User: What surface does this nanobody cover on its target, the CP-type G domain of the ribosome biogenesis GTPase RsgA from Saccharophagus degradans?

Target sequence: YGKLKPVAANVDQLLITIACAPEPFSGLIDRYLAVAENLHIRPVLLFNKLDLLQSDEIDSAIANKVAKLRTLYTSLGYRCIDTCAKNGDGLDELRNTLQDNTSVFVGQSGVGKSSIIKKLLPDQEIAIGALSDAIDKGRHTTTHSELFHFPFGGDCIDSPGIREF

Starting nanobody: QVQLQESGGGLVQAGGSLRLSCTTSGFTEPISSSSWFRQAPGEEREFVGAINLRWGIIDYADSVKGRFTISRDNAKNTFYLQMNSLKTEDTAVYYCAKRTLRSSGSIGTFSGYWGQGTQVTVSS

The predicted pose of the binder on its target:
């Protein structure tokens, strides 16, 4: 979160991305929420349904745990959005949430952050290529923050060390 | 000492209304959220509705949407649950809960507080 603090004044919301794999726990989610509160950044929880939720490979106990976490954070008054990048569920609500806001996506590696972001970008090569390289490959060839514009309005900040904390 | 006290419970006929109150005192940290939960005999405690006070987001359980309304009066430090169109399945002990954020270094921690509960009984 130390990498987020220098840019926090320009960030409207923190998109906390959660999936069944890696298995989530409330302590990690509470850590992201506490950082958002301290930096005055509005948190939004994204519960991402990966393709594994539609196969029989996901342990039902883990799926039940994620459902209980979803209910818990709703019960605490946090904005929660359910997404599935494969079939596009929840992306219209997510676009509306991102529109006219500066956002940062956070979460453990493998929760589907880059898959969601790729679905939000146009098929135009410039926007997809730049953001895809910054997020998917984990390359940190620069020390500067990058700002990416969504075609529907709003933008996303990405830099080394922001995506996971 | 932090104190949460629920009141306004009682016996009411189905289709009727009640308003629950939660009065608070003794908080030294800002309240970040306020919630209502309920528990029927032999059941797990069930979420009813909540407000996040920082972001102003209010949400309700599906079973009570459209019938129950959360509100507050900051001058009286009071948090309300207006319950309309009550059903027999709404019979439960209703609890007020609050969560605070305490800063410690660069990361805060959340603390939760519960009241003692107030009985709501809906007769057919």
């Amino acid at each position: 979160y130390g990498k987020l603090k220098p840019v926090a004044a320009n960030v409207d919301q923190l998109l906390i991305t959660i999936a069944c794999a890696p298995e989530p726990f409330s302590g990690l989610i509470d850590r992201y929420l506490a950082v958002a509160e301290n930096l005055h950044i509005r948190p939004v929880l994204l519960f991402n349904k990966l393709d594994l939720l539609q196969s029989d490979e996901i342990d039902s106990a883990i799926a039940n745990k994620v459902a209980k976490l979803r209910t818990l954070y709703t019960s605490l008054g946090y904005r929660c959005i359910d997404t599935c990048a494969k079939n596009g569920d929840g992306l219209d609500e997510l676009r509306n949430t991102l529109q006219d806001n500066t956002s940062v996506f956070v979460g453990q590696s493998g929760v589907g952050k880059s898959s969601i972001i790729k679905k939000l970008l146009p098929d135009q090569e410039i926007a997809i290529g730049a953001l895809s390289d910054a997020i998917d490959k984990g390359r940190h060839t620069t020390t500067h923050s990058e700002l990416f514009h969504f075609p529907f309005g709003g933008d996303c900040i990405d830099s080394p060390g922001i995506r996971e904390f | 000492q932090v104190q949460l006290q629920e009141s306004g419970g009682g016996l009411v006929q189905a289709g009727g209304s009640l308003r629950l109150s939660c009065t608070t005192s003794g908080f030294t940290e800002p309240i970040s959220s306020s919630s209502w939960f309920r528990q029927a005999p032999g059941e797990e405690r069930e979420f009813v509705g909540a407000i996040n006070l920082r972001w102003g987001i209010i949400d309700y359980a599906d079973s009570v949407k459209g019938r129950f309304t959360i509100s507050r009066d900051n001058a009286k430090n009071t948090f309300y649950l207006q319950m309309n169109s009550l059903k027999t399945e709404d019979t439960a002990v209703y609890y007020c809960a609050k969560r605070t954020l305490r800063s410690s270094g660069s990361i805060g921690t959340f603390s939760g507080y519960w009241g003692q509960g107030t009985q709501v009984t809906v007769s057919s």

Reply: The modelled site spans two helical stretches, a short piece of strand and the adjoining loops. All structures and changes in binding described here are predictions rather than measurements. Numbering is sequential along each chain, with no antibody scheme.

User: What do the binder swaps S33A, I57Y and R99Y do, one in each CDR?

Reply: The start has no reliable docking position, so the old residues have no contacts to compare. The new design ranks far higher and becomes the best design so far. Binder A33 and Y99 rest against target L76, while Y57 lies against target R42, Y78 and R79 and hydrogen-bonds to the P43 backbone. Covering an exposed leucine plausibly helps, but no single swap can take the credit.

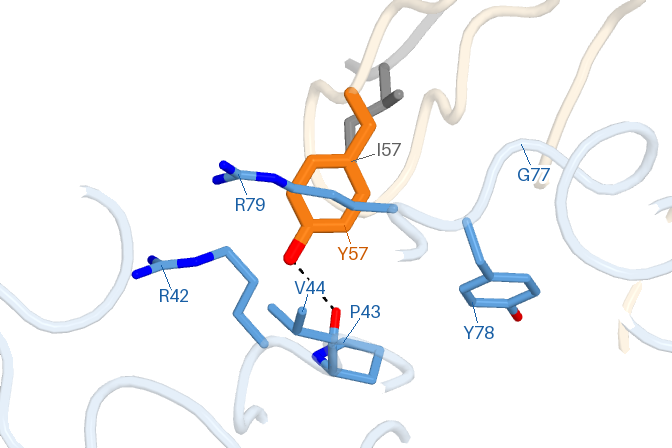
I57Y beside target R42, P43, Y78 and R79, with the old side chain gray, the new one orange and the target blue. These views use one predicted model apiece and draw its polar contacts as dashes; the description keeps to bonds found in a majority of the models.

User: What about adding A50S and S106V?

Reply: Binder A50 grazes target T74, S75 and G77, and S106 meets target Y1 and R31. Computed binding holds about level, so neither swap is kept. S50 hydrogen-bonds to the target T74 backbone and V106 also reaches V35, but losses elsewhere, including binder A33 against L76, may offset this.

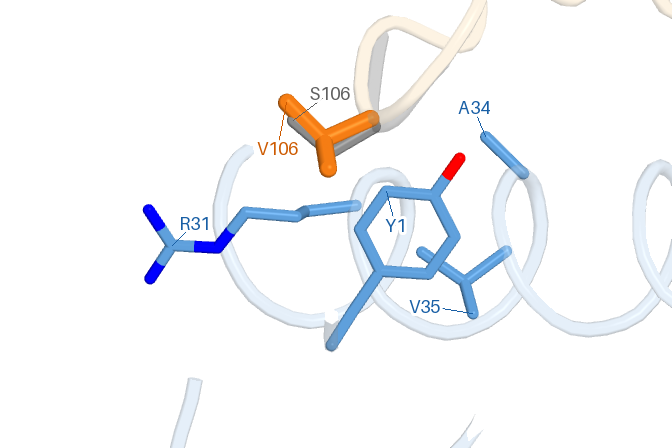
S106V near target Y1, R31 and V35.

User: And R54K, Y99W and G105S together?

Reply: Binder R54 forms a salt bridge with target E37 and a hydrogen bond with H40. Y99 covers target L76, and the G105 backbone bonds to target N38. There is a slight predicted loss, and the swaps are dropped. W99 and S105 preserve their contacts, while K54 touches E37 without either polar link, which may be the cost.

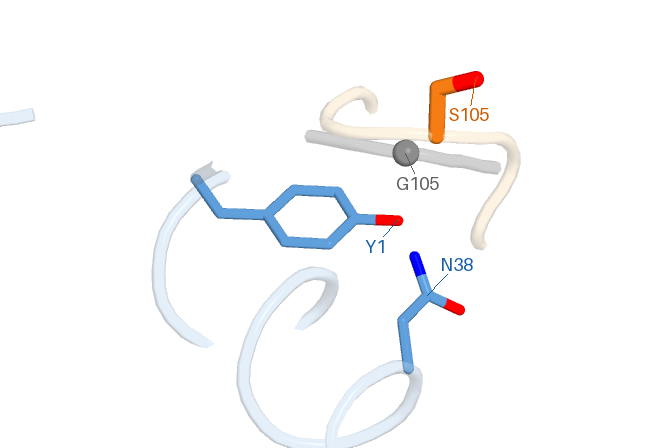
G105S beside target Y1 and N38.

User: How do G105M and S106W fare in CDR3?

Reply: G105 offers its backbone to target N38, and S106 touches target Y1 and R31. The ranking is essentially unchanged, and both are left out. The larger side chains keep the same partners, suggesting that this edge tolerates bulk without rewarding it.

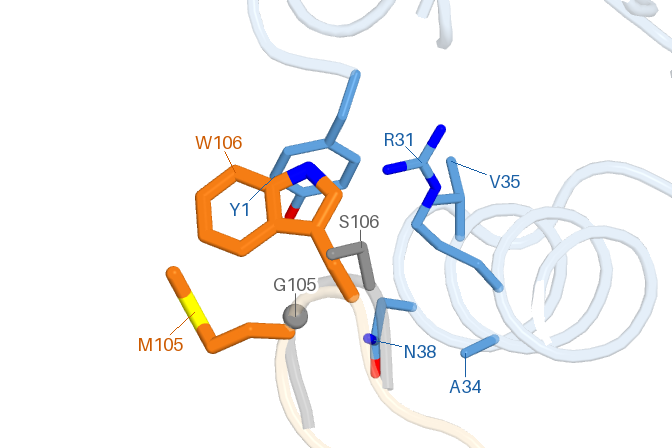
G105M and S106W near target Y1, R31 and N38.

User: What happens with S32Y and S103I?

Reply: Binder S32 has no consistent partner, and S103 sits against target A34. Computed binding goes up slightly, making this the best design so far. Y32 both touches and hydrogen-bonds to target E37 and Y78, while I103 spans A34 and E37. Fuller enclosure of that glutamate may help, though the two contributions cannot be separated.

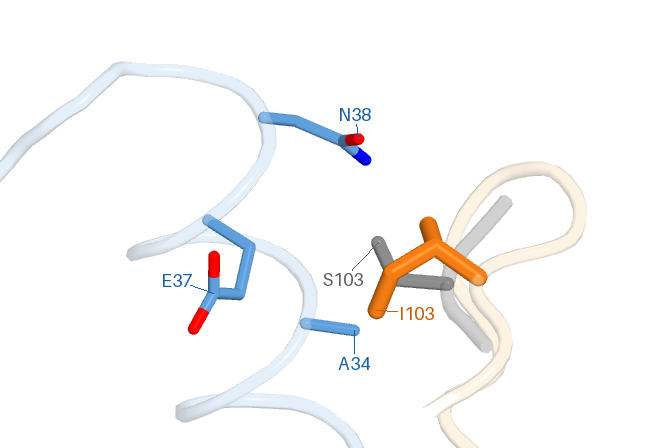
S103I beside target A34, E37 and N38.

User: From there, what about N52W, W55Y and F110Y?

Reply: Binder N52 bonds to the target L76 backbone and touches G77. W55 nestles among target A36, E37, H40 through P43, and Y78, with a hydrogen bond to E37. F110 covers target D30, L33, L76 and Y78. The design ranks far lower and is discarded. It has no dependable placement, so the cause is uncertain. Crowding at 52 and loss of the broad indole ring at 55 are both candidates.

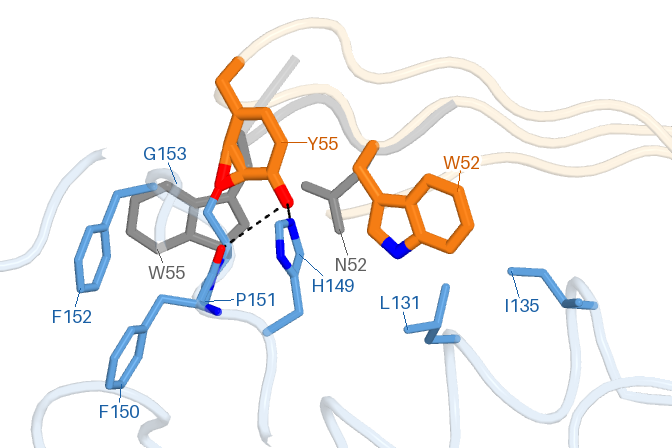
W55Y and N52W near target H149, F150 and F152, with the old binder superimposed on the new pose.

User: What does Y99P do alone?

Reply: Binder Y99 leans on target L76. The swap brings a predicted loss, so tyrosine stays. Proline still touches L76, but the binder shifts and its Y32 loses the hydrogen bonds to target E37 and Y78. Proline's constrained backbone may reshape the base of CDR3.

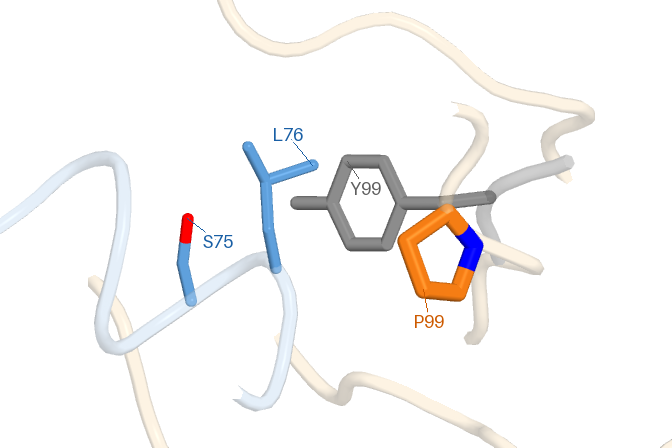
Y99P beside target S75 and L76.

User: And A33L in CDR1?

Reply: Binder A33 also meets target L76. Computed binding goes down sharply, and alanine is retained. Leucine keeps that contact, but the binder's framework residues F37 and F47 come away from target S75 and T74. The longer side chain probably props the surfaces apart.

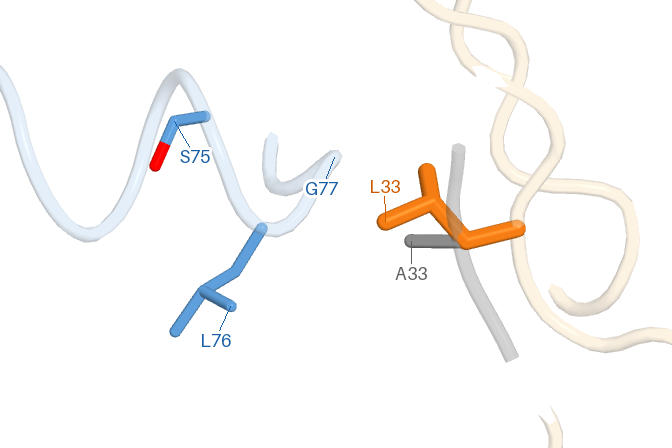
A33L near target S75, L76 and G77.

User: How about W55Q, Y57T and L101R?

Reply: Binder W55 and Y57 together cover the target around R42, P43 and Y78, and L101 touches target E37. The predicted loss is large, and none is kept. No trustworthy arrangement emerges. Replacing two aromatic rings with smaller polar groups likely removes much of the packing, though the arginine may contribute.

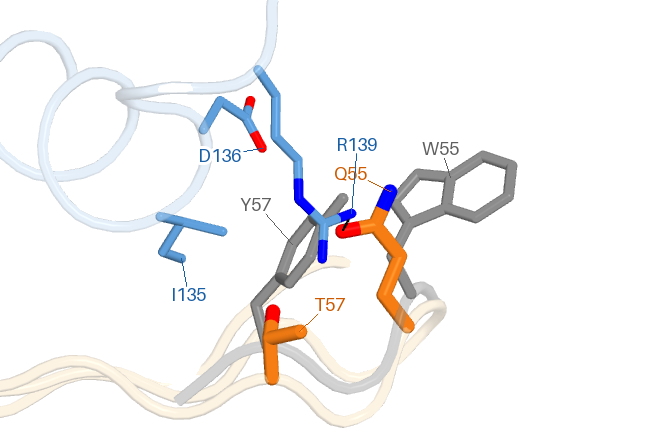
W55Q and Y57T near target I135, D136 and R139, with the old binder overlaid on the new pose.

User: What about S106G?

Reply: Binder S106 now only brushes target Y1, R31, A34 and N38. This design ranks lower, so serine remains. G106 skims only A34, while binder I103 loses A34 and G105 loses its bond to N38. The loop may settle differently in this particular design.

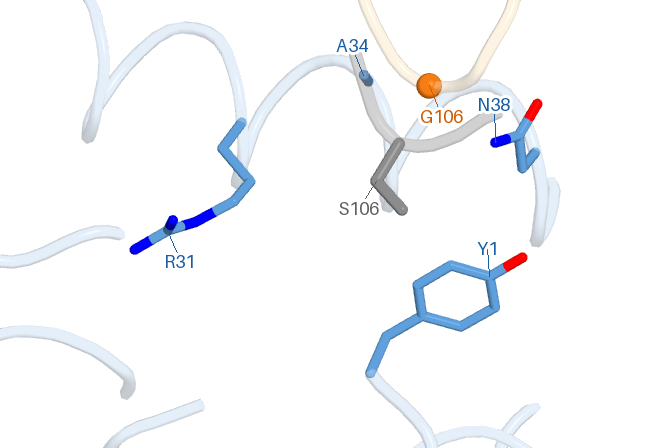
S106G near target Y1, R31, A34 and N38.

User: And A50L in CDR2?

Reply: Binder A50 sits against target S75. The design ranks far lower and is set aside, with no convincing docking position. Since serine is tolerated here in an earlier combination, the position probably has room only for a small side chain.

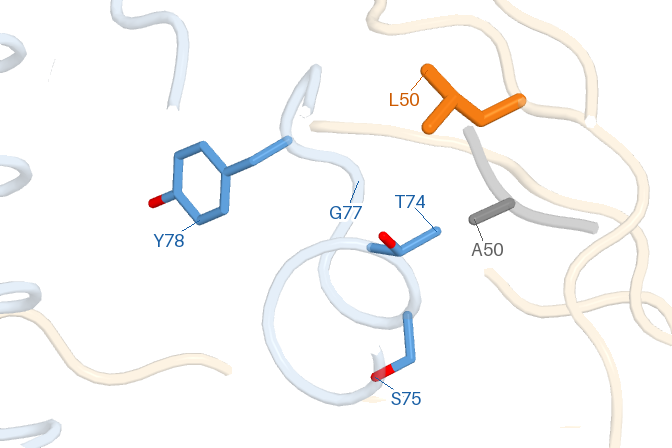
A50L beside target T74, S75 and G77.

User: What does Y57H change?

Reply: Binder Y57 contacts target R42, Y78 and R79 and bonds to the P43 backbone. A slight predicted gain makes this the best design so far. Histidine keeps only Y78 and R79, while binder S35 settles against target S75. The contacts do not clearly explain the gain, but a smaller ring appears sufficient.

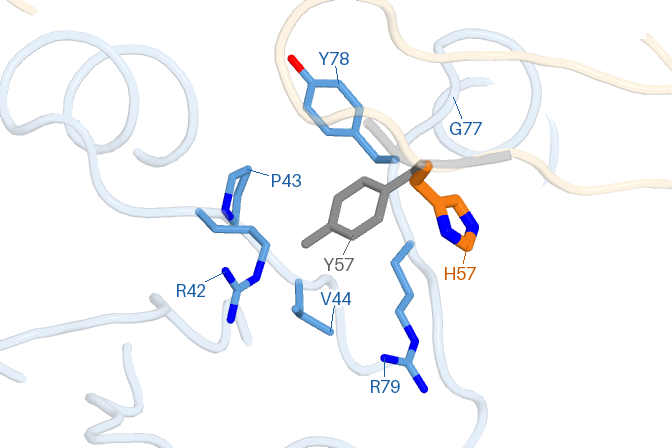
Y57H among target R42, P43, Y78 and R79.

User: With H57 in place, what about G108N?

Reply: Binder G108 lies just within reach of target D30 and A34. Computed binding hardly moves, and glycine stays. Asparagine touches both and bonds to the D30 backbone, but binder I103 loses A34 and G105 loses N38, apparently an even trade.

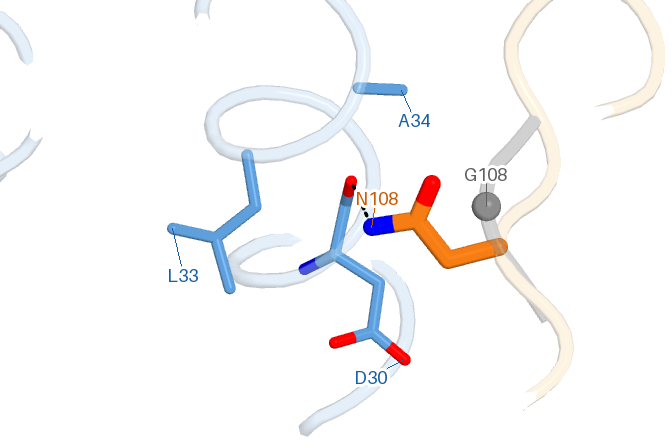
G108N beside target D30, L33 and A34.

User: And Y99F, which removes a hydroxyl?

Reply: Binder Y99 rests on target L76. Computed binding goes down, so the swap is dropped. Phenylalanine still meets L76, while contacts elsewhere are both gained and lost. The hydroxyl has no evident target partner, so the reason is unclear.

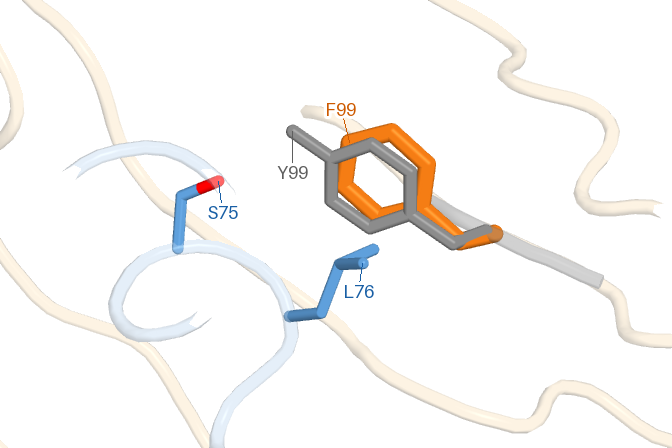
Y99F beside target S75 and L76.

User: How does L101R fare by itself?

Reply: Binder L101 lies against target E37. The result is a predicted loss, and leucine is kept. Arginine bonds to target Y78 and the D30 backbone, but binder W55 loses its bond to E37 and H57 parts from Y78. The long charged chain seems to disturb more than it adds.

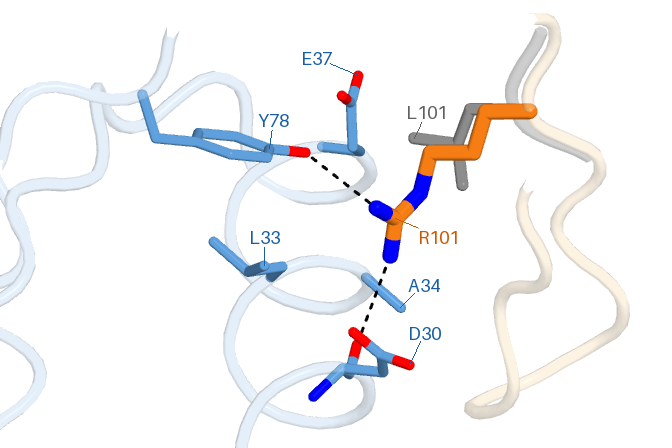
L101R near target D30, E37 and Y78.

User: What does S106G do in the design carrying H57?

Reply: Binder S106 still grazes target Y1, R31, A34 and N38. This time the ranking is about even, and serine stays. Glycine skims A34 and N38, and binder G105 again loses its N38 bond, so that bond alone cannot explain the earlier loss. Binder I103 keeps A34 here, which may be the difference.

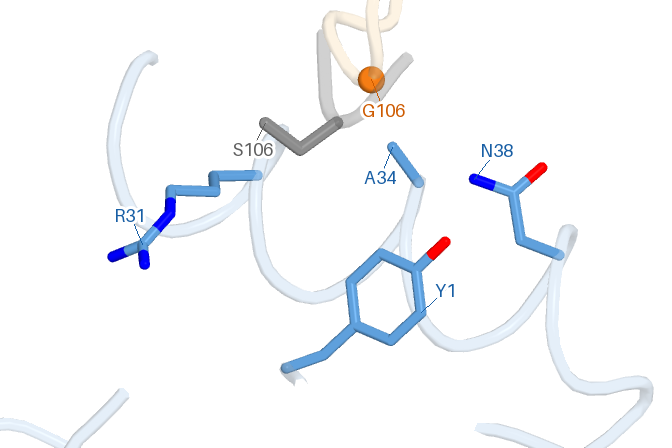
S106G beside target Y1, R31, A34 and N38.

User: What about R54K with H57D?

Reply: Binder R54 engages target E37 and H40, and H57 lies against target Y78 and R79. Computed binding goes down steeply, and neither is adopted. K54 and D57 form salt bridges with target E37 and R42 respectively, yet their contacts with H40 and Y78 are gone, and binder F110 leaves target D30 and L33. The earlier design with K54 slips only slightly, which casts suspicion on aspartate without isolating it.

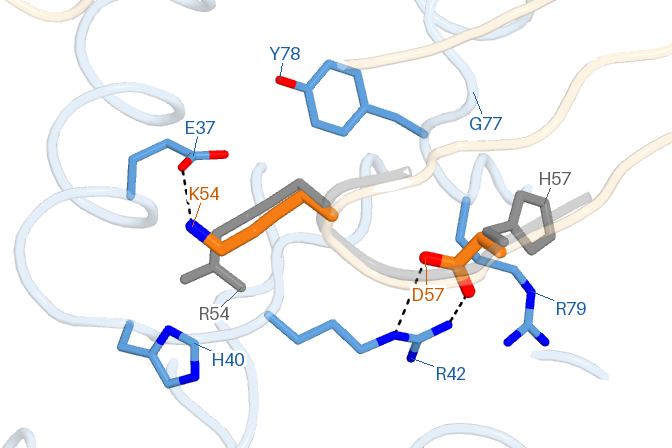
H57D and R54K near target E37, H40, R42 and R79.

User: And I51T, H57N and S106Q?

Reply: Binder I51 brushes target L76 and G77, H57 meets Y78 and R79, and S106 sits loosely near Y1 and R31. The design ranks lower and is not kept. T51 remains marginal, N57 trades its packing for a bond to the target G77 backbone, and Q106 bonds to Y1 and R31 and reaches V35. Losing the ring at 57 may outweigh these additions.

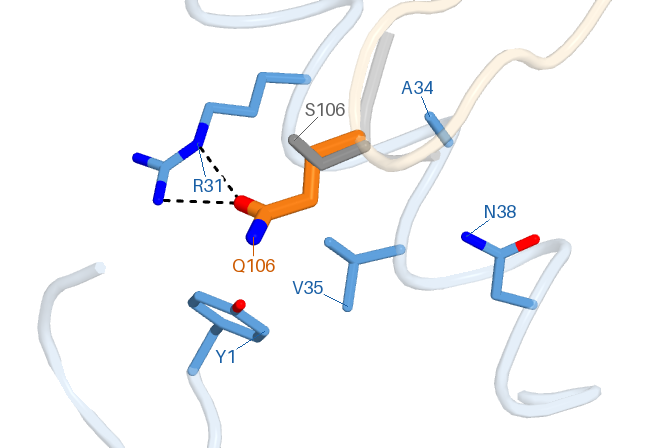
S106Q beside target Y1, R31 and V35.

User: Which design is best overall?

Reply: The one carrying S32Y, S33A, I57H, R99Y and S103I, which ranks far higher than the start and has a confidently predicted interface.

Its sequence: QVQLQESGGGLVQAGGSLRLSCTTSGFTEPIYASSWFRQAPGEEREFVGAINLRWGHIDYADSVKGRFTISRDNAKNTFYLQMNSLKTEDTAVYYCAKYTLRISGSIGTFSGYWGQGTQVTVSS

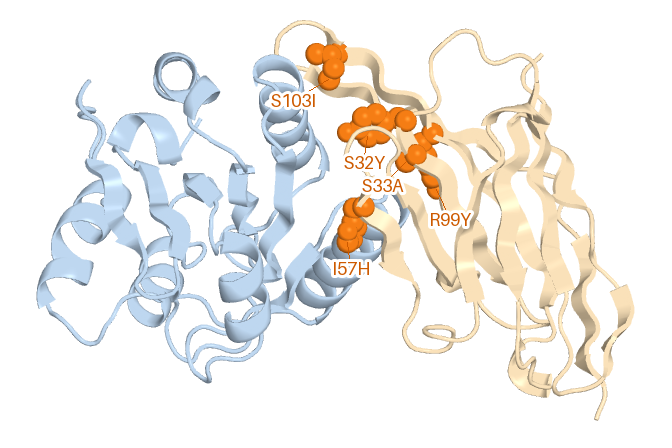
The whole final complex, with the target pale blue, the binder pale orange and side chains that differ from the start as orange spheres.

User: So what does this target want from a binder?

Reply: The predictions favor close cover of target L76 by binder A33, Y99 and F110, with N52 bonding to its backbone and F37, F47 and A50 against neighboring S75. They also favor surrounding target E37 with polar links from binder Y32, R54 and W55 and nonpolar contact from L101 and I103. Beside target Y78, they favor tryptophan at binder position 55 and a ring, histidine or tyrosine, at 57.

On the binder, they argue against bulk at 33 or 50, proline or phenylalanine at 99, and arginine at 101. Small polar residues at 57 also look unfavorable, though they appear only in combinations. Larger side chains at 105, 106 and 108 bring no predicted gain, and an extra hydrogen bond or salt bridge does not appear worth disturbing the central packing.